# Redesigning a nanobody against a DUF3553 domain protein

## The starting design and how it sits

The target is a DUF3553 domain-containing protein from Bacteroidota, and the sequence shown may be only one domain of it. The binder is a nanobody, numbered sequentially along the chain shown rather than by an antibody scheme.

Target sequence: MVEHTPSSDFVASDTSGLKEGDKVEHQKFGFGVVIKMEGAAHNPIATVKFDQNGEKKIMLNYAKLRIL

Starting nanobody: QVQLVESGGGLVQAGGSLRLSCAASGRTSSIFQMGWFRQAQGKEREFVATITRIGGIPYYTNSVKGRFTISRDDATNTVYLQMNSLKPEDTAIYYCAADLTRDYVISSEPDDYDYWGQGTQVTVSS

Structure prediction before any mutation:
Amino acid sequence: MVEHTPSSDFVASDTSGLKEGDKVEHQKFGFGVVIKMEGAAHNPIATVKFDQNGEKKIMLNYAKLRIL
Amino acid sequence: QVQLVESGGGLVQAGGSLRLSCAASGRTSSIFQMGWFRQAQGKEREFVATITRIGGIPYYTNSVKGRFTISRDDATNTVYLQMNSLKPEDTAIYYCAADLTRDYVISSEPDDYDYWGQGTQVTVSS
Repeated sequence: MVEHTPSSDFVASDTSGLKEGDKVEHQKFGFGVVIKMEGAAHNPIATVKFDQNGEKKIMLNYAKLRIL
Repeated sequence: QVQLVESGGGLVQAGGSLRLSCAASGRTSSIFQMGWFRQAQGKEREFVATITRIGGIPYYTNSVKGRFTISRDDATNTVYLQMNSLKPEDTAIYYCAADLTRDYVISSEPDDYDYWGQGTQVTVSS
């Protein structure tokens, strides 16, 4: 894992509108792009391809992402 | 501080079925996901399937989709792997693993799993 230094303006976004192609930041995994959305509407899951930390499947109701 | 005990391995003919069990004990409320990895002789350990404790959300490697089903019994902290339509290439030692991470990331990477069972052999004859 490559450690990421979060942006100084990091504030987790409301991810209810997140879609494929959106660019995001995770405090630990860095910058990435959403490549897939799945899961039920009440428990959405995003697959994010991070520039330096590969693909991660993220439970959006619980995880913190900043939408760029 | 989590112990994992696998059972259900054995020898089976191609096309047959086996059901693996993994019972977790100890600090089981800290588990985010439990899953199965396998290691064939001479190969690296590879991801098979995982299931989250919250929501019961399963994920599978592509080669087992439609043939294997992972499930969880919350009352007993036990995870099952139902393996149908078995092929000789499914032959491996199957390891149960538990992940306690708080990142809420469903992971197929062995390095993300904190606790491991001793493994159970599955041999599929042609």

Structures and outcomes alike are computed, not measured: the effect of each swap was inferred from how a structure prediction model scored the interface.

In the starting model, the nanobody lay against target strand residues Glu38, Ile45 and Lys56 to Met59, and against the loop residues Phe29 and Tyr62. From CDR1, binder Phe32 covered target Met59. From CDR2, binder Ile54 met target Tyr62, Ile57 sat over target Ile45 and Met59, and Tyr59 hydrogen-bonded to target Glu38 while lying against Ile45 and Lys57. In CDR3, binder Asp103 formed a salt bridge with target Lys28 and touched Phe29. Binder Tyr104 and Ile106 made backbone-to-backbone hydrogen bonds with target Met59 and Lys57, and their side chains contacted Tyr62 and Met59. Between them, binder Val105 rested on target Phe29 and Lys56.

## Trial 1: Asp103Phe/Tyr104Phe/Ile106Val

Introduced into this binder, Asp103Phe/Tyr104Phe/Ile106Val was predicted to be a setback for binding, so the starting design remained the current lead. The model gave no trustworthy placement for the new CDR3 side chains, so their contacts cannot be read. Losing the negative charge that faced target Lys28 may have contributed, but the three swaps cannot be separated.

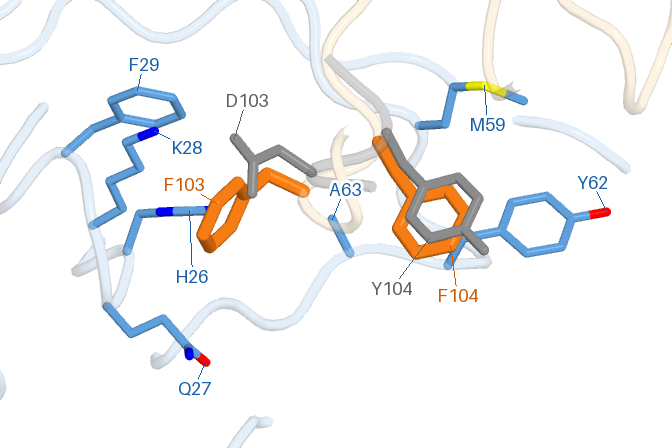
Close-up of Asp103Phe and Tyr104Phe near target Lys28, Phe29, Met59 and Tyr62, with the old side chains gray, the new ones orange and the target's residues blue. Each close-up shows one of several predicted models, with close polar atoms joined by dashes; only those that persist from model to model count as bonds in the text.

## Trial 2: Ile57Met

For the Ile57Met variant, the interface with the target was predicted to bind about as well as before, and the lead did not change. In CDR2, the new Met57 kept its contact with target Ile45 but lost the one with target Met59, and binder Tyr59 also let go of Ile45. One hydrophobic side chain had replaced another, which probably explains why so little changed.

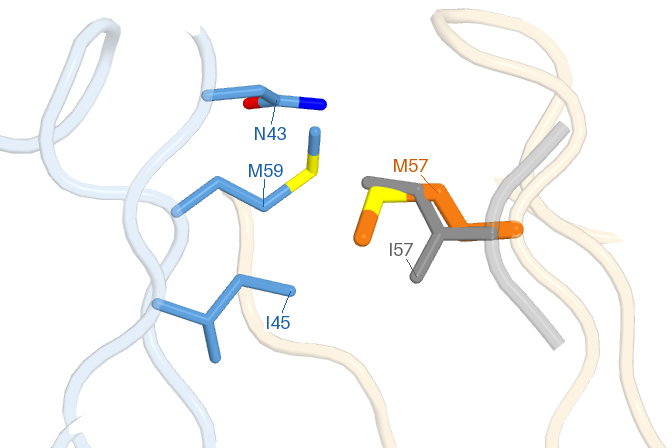
Close-up of Ile57Met near target Asn43, Ile45 and Met59.

## Trial 3: Phe32Leu/Ile106Thr

With Phe32Leu/Ile106Thr in place, the binder was predicted to fall far short of the current lead, and it was set aside. Both original side chains, one in CDR1 and one in CDR3, had covered target Met59; the replacements could not be placed reliably. Threonine is more polar than isoleucine and so probably suits a greasy methionine less well, though the loss of the Phe32 ring may matter as much.

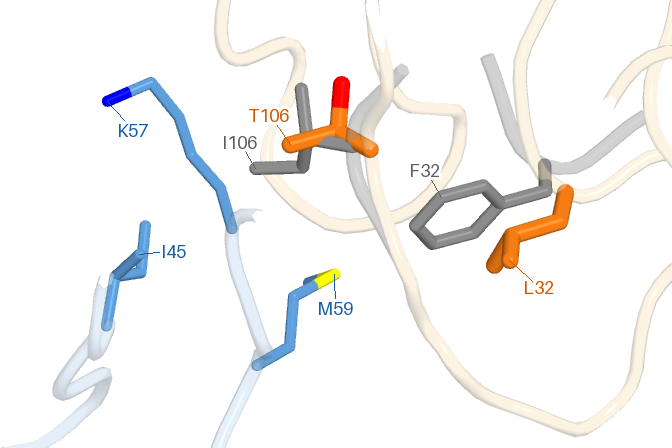
Close-up of Phe32Leu and Ile106Thr near target Ile45, Lys57 and Met59.

## Trial 4: Asp103Tyr/Tyr104Pro

When Asp103Tyr/Tyr104Pro was modeled, the complex with the target was predicted to be destabilized, and the lead stood. In the lead, binder Asp103 paired with target Lys28, while Tyr104 bonded through its backbone to target Met59 and covered Tyr62. Proline has no backbone N-H to offer a hydrogen bond, a plausible handicap at position 104, but the new side chains had no dependable pose to confirm it.

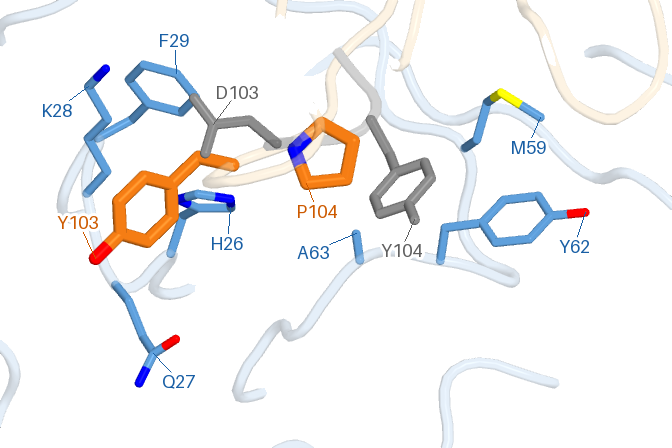
Close-up of Asp103Tyr and Tyr104Pro near target Lys28, Phe29, Met59 and Tyr62.

## Trial 5: Val105Ala

Against the target, Val105Ala was predicted to make for an essentially unchanged binder, so the lead was kept. The smaller CDR3 side chain still touched target Phe29 but no longer reached Lys56, and binder Tyr59 lost its packing against Glu38 and Ile45. Alanine remains nonpolar, which may be enough beside Phe29.

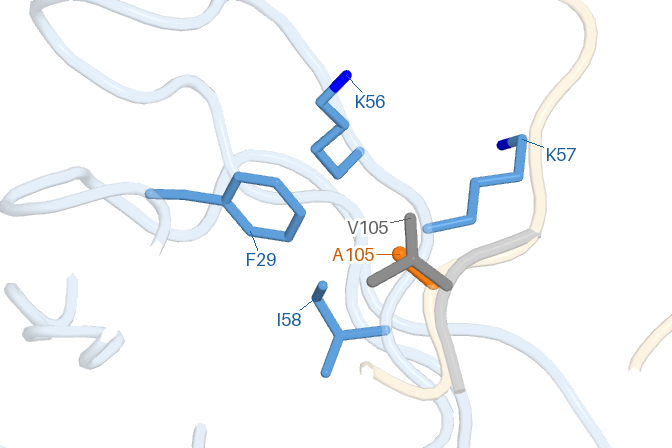
Close-up of Val105Ala near target Phe29, Lys56, Lys57 and Ile58.

## Trial 6: Ile57Val/Tyr59Arg/Ile106Thr

Introduced into this binder, Ile57Val/Tyr59Arg/Ile106Thr was predicted to be a severe setback for binding, and the lead was untouched. The swaps altered two CDR2 residues and one in CDR3 that together had covered target Ile45, Lys57 and Met59, and none of the replacements had a reliable position. Arginine at 59 would bring positive charge near target Lys57, a possible source of repulsion, but the blame cannot be divided.

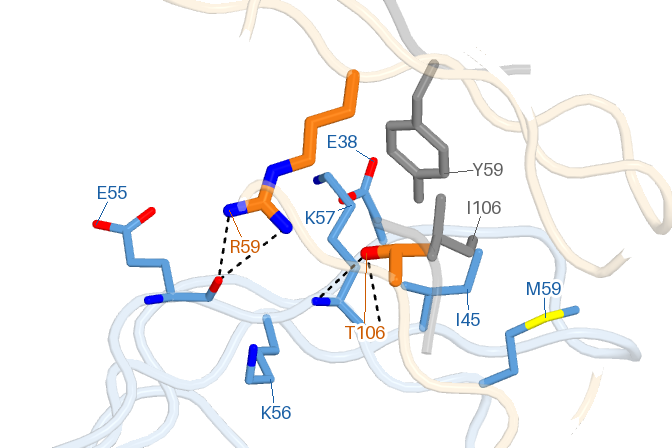
Close-up of Tyr59Arg and Ile106Thr near target Glu38, Ile45, Lys57 and Met59.

## Trial 7: Ile57His/Asp103Leu/Tyr104Ile

For the Ile57His/Asp103Leu/Tyr104Ile variant, the interface with the target was predicted to bind far worse, and the lead carried on. Hydrophobic packing on target Ile45 and Met59, the salt bridge to Lys28 and the tyrosine's cover of Tyr62 were all put at risk together. Histidine is more polar than isoleucine and probably fits that greasy patch less well, although no new contact could be read with confidence.

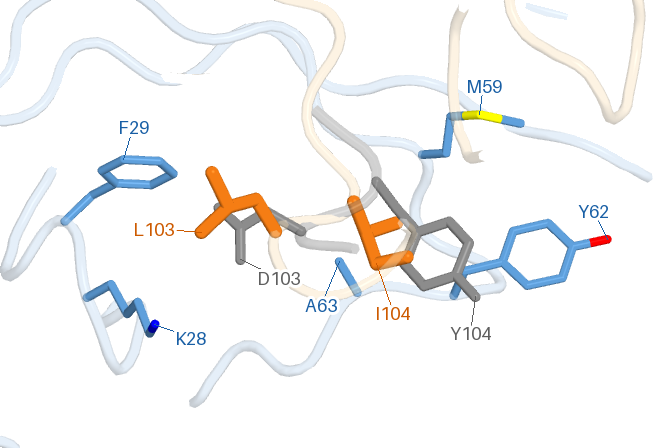
Close-up of Asp103Leu and Tyr104Ile near target Lys28, Phe29, Met59 and Tyr62.

## Trial 8: Val105Trp

With Val105Trp included, the binder was predicted to underperform the current lead, which was retained. The large CDR3 ring kept target Phe29 and Lys56 and added Ile58, while binder Tyr59 lost Ile45. That same loss accompanied the neutral Ile57Met, so it is a weak explanation; tryptophan's bulk may simply be hard to accommodate here.

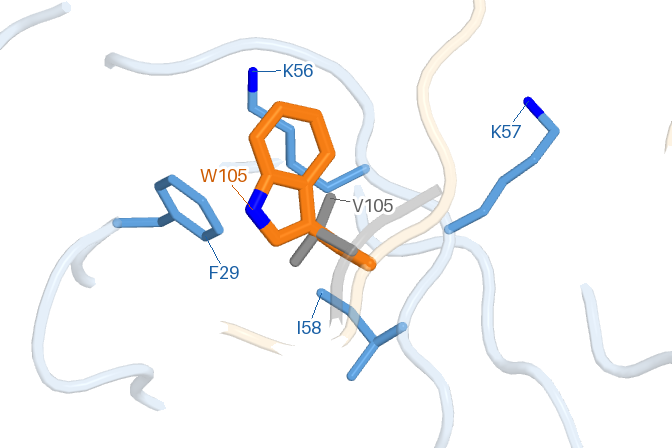
Close-up of Val105Trp near target Phe29, Lys56, Lys57 and Ile58.

## Trial 9: Ile57Val/Glu109Lys

When Ile57Val/Glu109Lys was modeled, the complex with the target was predicted to be strongly stabilized, and this pair became the current lead. Val57 kept target Ile45 but lost Met59, and binder Tyr59 gave up Ile45. In CDR3, Lys109 came near target Lys56, a like-charge pairing that should not help. The contacts therefore do not explain the gain, nor show which swap produced it.

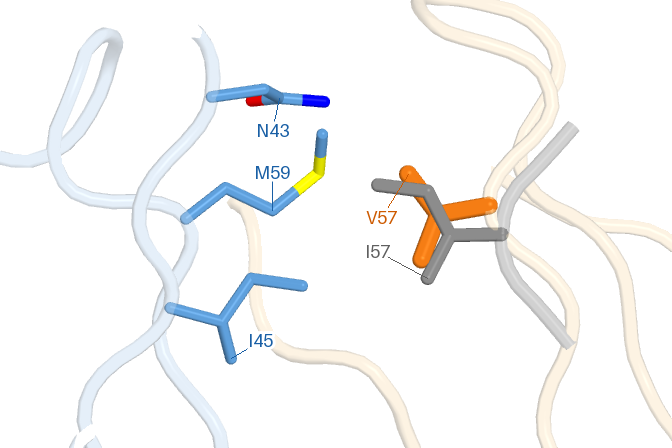
Close-up of Ile57Val near target Asn43, Ile45 and Met59.

## Trial 10: Met34Ile/Asp103Pro

Against the target, Met34Ile/Asp103Pro was predicted to make for a far worse binder, and the Val57/Lys109 design stayed in the lead. Position 34, in CDR1, had no steady target contact before or after. Pro103 lost both the salt bridge to target Lys28 and the packing on Phe29, while binder Phe32 came away from Met59. Val57 gained target Asn43 and Met59, evidently without making up the difference. Proline's rigidity may have disturbed the loop.

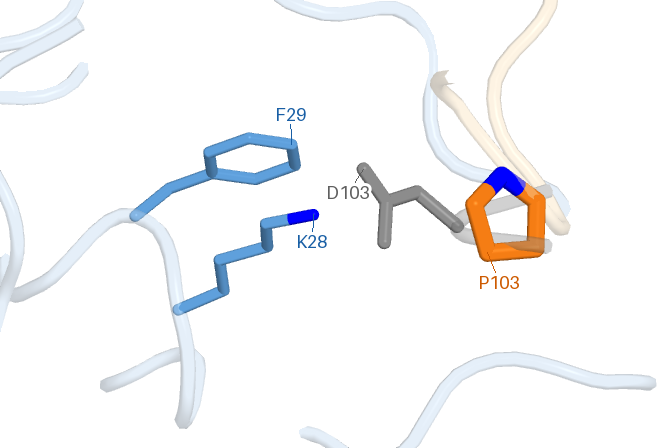
Close-up of Asp103Pro near target Lys28 and Phe29.

## Trial 11: Val105Leu

Introduced into this binder, Val105Leu was predicted to be a large setback for binding, so the lead did not move. Yet Leu105 held target Phe29 and Lys56 and added Ile58, and binder Ile106 gained Ile45. On contacts alone it should have done well; they do not explain the result.

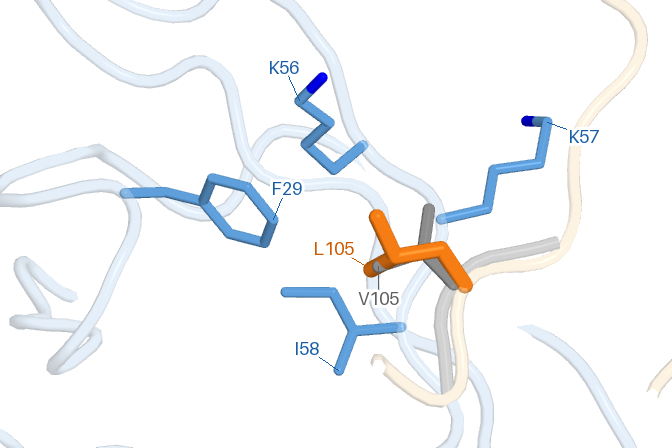
Close-up of Val105Leu near target Phe29, Lys56, Lys57 and Ile58.

## Trial 12: Ser107Asn

For the Ser107Asn variant, the interface with the target was predicted to bind better, and it became the current lead. Residue 107, in CDR3, had no steady target contact with either side chain, so any benefit would be indirect. Binder Val57 now reached target Asn43 and Met59, and Lys109 was no longer close to Lys56, which may have eased a repulsion. The salt bridge from binder Asp103 to Lys28 was also lost.

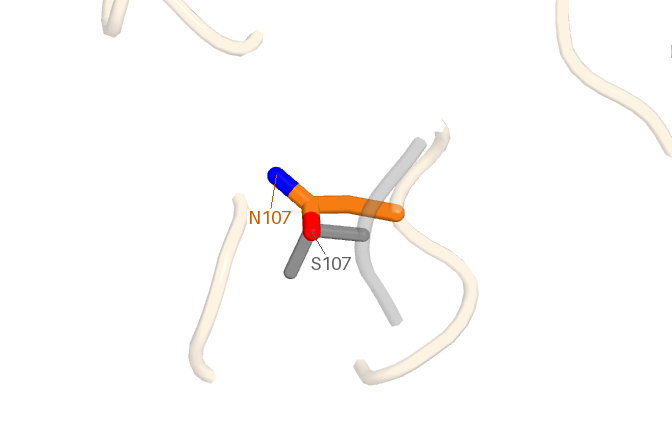
Close-up of Ser107Asn, where no target residue is close enough to be drawn.

## Trial 13: Asp103Pro/Val105Leu

With Asp103Pro/Val105Leu in place, the binder was predicted to fall far behind the current lead, and it was not adopted. Leu105 again added target Ile58 to Phe29 and Lys56, and binder Ile106 packed against Lys57. Pro103, however, lost Phe29, and binder Phe32 lost Met59. Shedding those two hydrophobic contacts may have outweighed the gains.

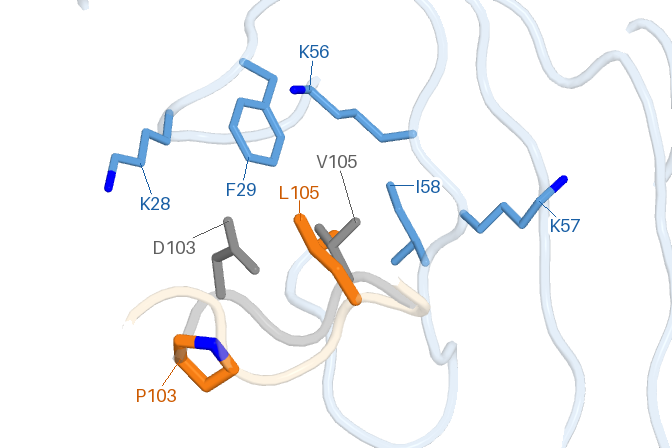
Close-up of Asp103Pro and Val105Leu near target Lys28, Phe29, Lys56 and Ile58.

## Trial 14: Phe32Leu/Tyr59His/Ile106Phe

When Phe32Leu/Tyr59His/Ile106Phe was modeled, the complex with the target was predicted to be severely destabilized, and the lead held. The three originals covered target Met59, Glu38 and Lys57 from three different loops, and no replacement settled into a reliable position. Phenylalanine at 106 is bulkier than isoleucine and may crowd the strand, but this trial cannot single it out.

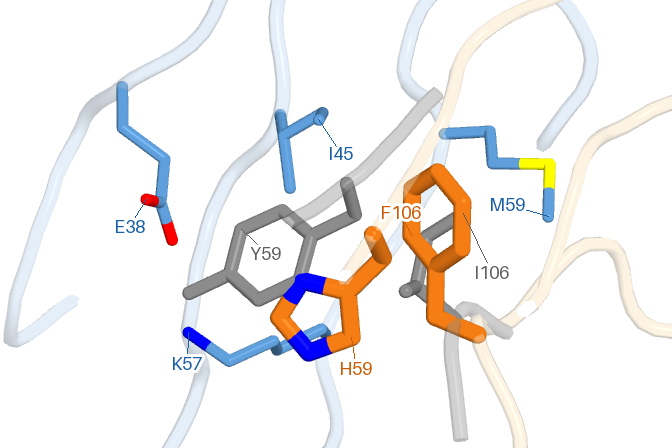
Close-up of Tyr59His and Ile106Phe near target Glu38, Ile45, Lys57 and Met59.

## Trial 15: Tyr59Gln

Against the target, Tyr59Gln was predicted to make for a worse binder, leaving the lead in place. Tyr59 had hydrogen-bonded to target Glu38 and packed on it and on Lys57; Gln59 only grazed Glu38, Ile45 and Lys57. Glutamine is polar but has no aromatic ring to cover these residues, the likely reason for the loss. The returning salt bridge between binder Asp103 and target Lys28 did not compensate.

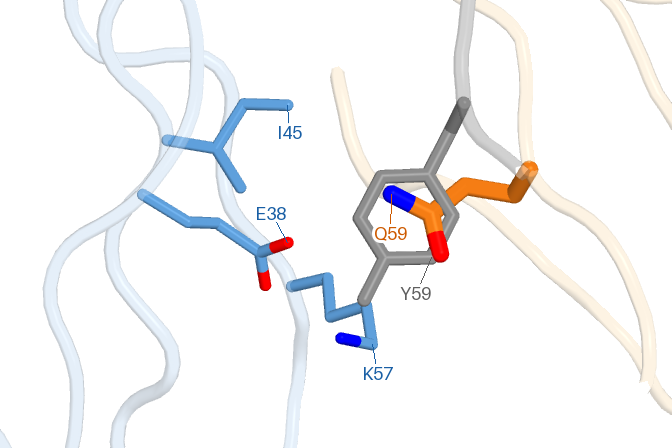
Close-up of Tyr59Gln near target Glu38, Ile45 and Lys57.

## Trial 16: Arg102Leu/Asp103Pro

Introduced into this binder, Arg102Leu/Asp103Pro was predicted to be a major setback for binding, and the lead survived. Leu102 took up packing on target Phe29 just as Pro103 gave it up, and binder Ile106 gained Lys57. Binder Phe32 lost Met59, as in the other trials with Pro103, which suggests that proline here disturbs the wider fit.

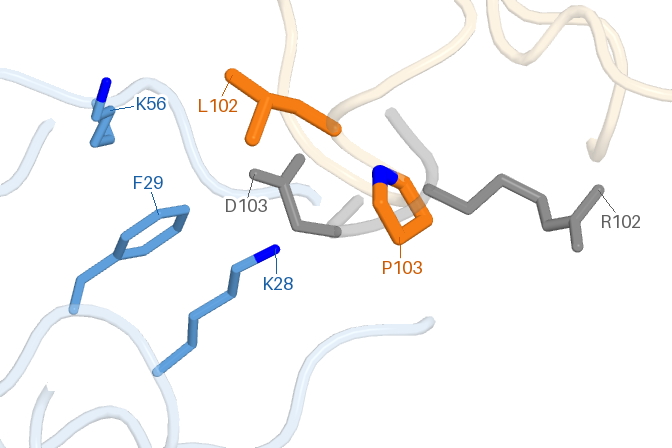
Close-up of Arg102Leu and Asp103Pro near target Lys28, Phe29 and Lys56, with the old binder laid onto the new pose.

## Trial 17: Arg53Phe/Val105Leu/Ser108Thr

For the Arg53Phe/Val105Leu/Ser108Thr variant, the interface with the target was predicted to bind better, and it took over as the current lead. Phe53, in CDR2, made no steady target contact. Leu105 touched target Phe29, Lys56 and Ile58, while Thr108 and binder Ile106 both packed on Lys57. Val105Leu had fared badly on an earlier lead with the same contacts, so its effect appears to depend on its surroundings; the new cover over Lys57 may help.

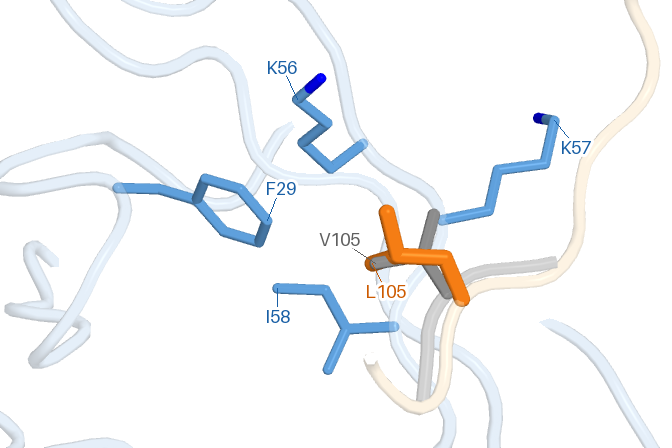
Close-up of Val105Leu near target Phe29, Lys56, Lys57 and Ile58.

## The final design

The last trial gave the best design overall, predicted to be far better than the start. It carries Arg53Phe, Ile57Val, Val105Leu, Ser107Asn, Ser108Thr and Glu109Lys.

Final nanobody: QVQLVESGGGLVQAGGSLRLSCAASGRTSSIFQMGWFRQAQGKEREFVATITFIGGVPYYTNSVKGRFTISRDDATNTVYLQMNSLKPEDTAIYYCAADLTRDYLINTKPDDYDYWGQGTQVTVSS

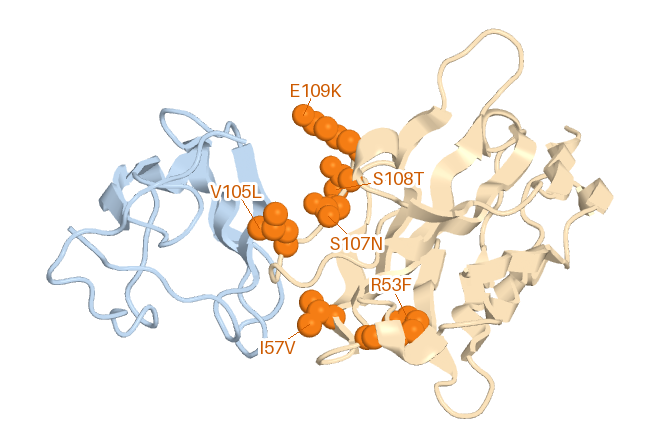
The whole final complex, with the target pale blue, the binder pale orange and the side chains that differ from the start shown as orange spheres.

## What this target wants from a binder

The predictions favor a hydrophobic surface over target Ile45, Ile58 and Met59, edged by polar contacts at Glu38 and Lys57. Binder position 59 has the clearest lesson: keep tyrosine, which combines a ring with hydrogen bonding. Glutamine alone was predicted to be worse, and arginine and histidine failed in company.

Position 57 suits a modest hydrophobic residue; methionine was neutral and valine is in the final design. Phe32, Tyr104 and Ile106 are best left alone, since every combination that changed them was predicted to be worse, though none was tested singly. The backbone hydrogen bonds of Tyr104 and Ile106 to target Met59 and Lys57 persist in the final model.

Position 105 wants a nonpolar side chain, but its size depends on context: alanine was tolerated, tryptophan was not, and leucine succeeded only alongside Phe53 and Thr108. At 103, avoid proline, which was present in three large predicted losses, always with a partner. The salt bridge from Asp103 to target Lys28 looks dispensable, as a better design lacked it.

Finally, positions with little or no direct contact deserve attention. Asn107 was predicted to help by itself, while Lys109 arrived with Val57 and its own share remains unknown.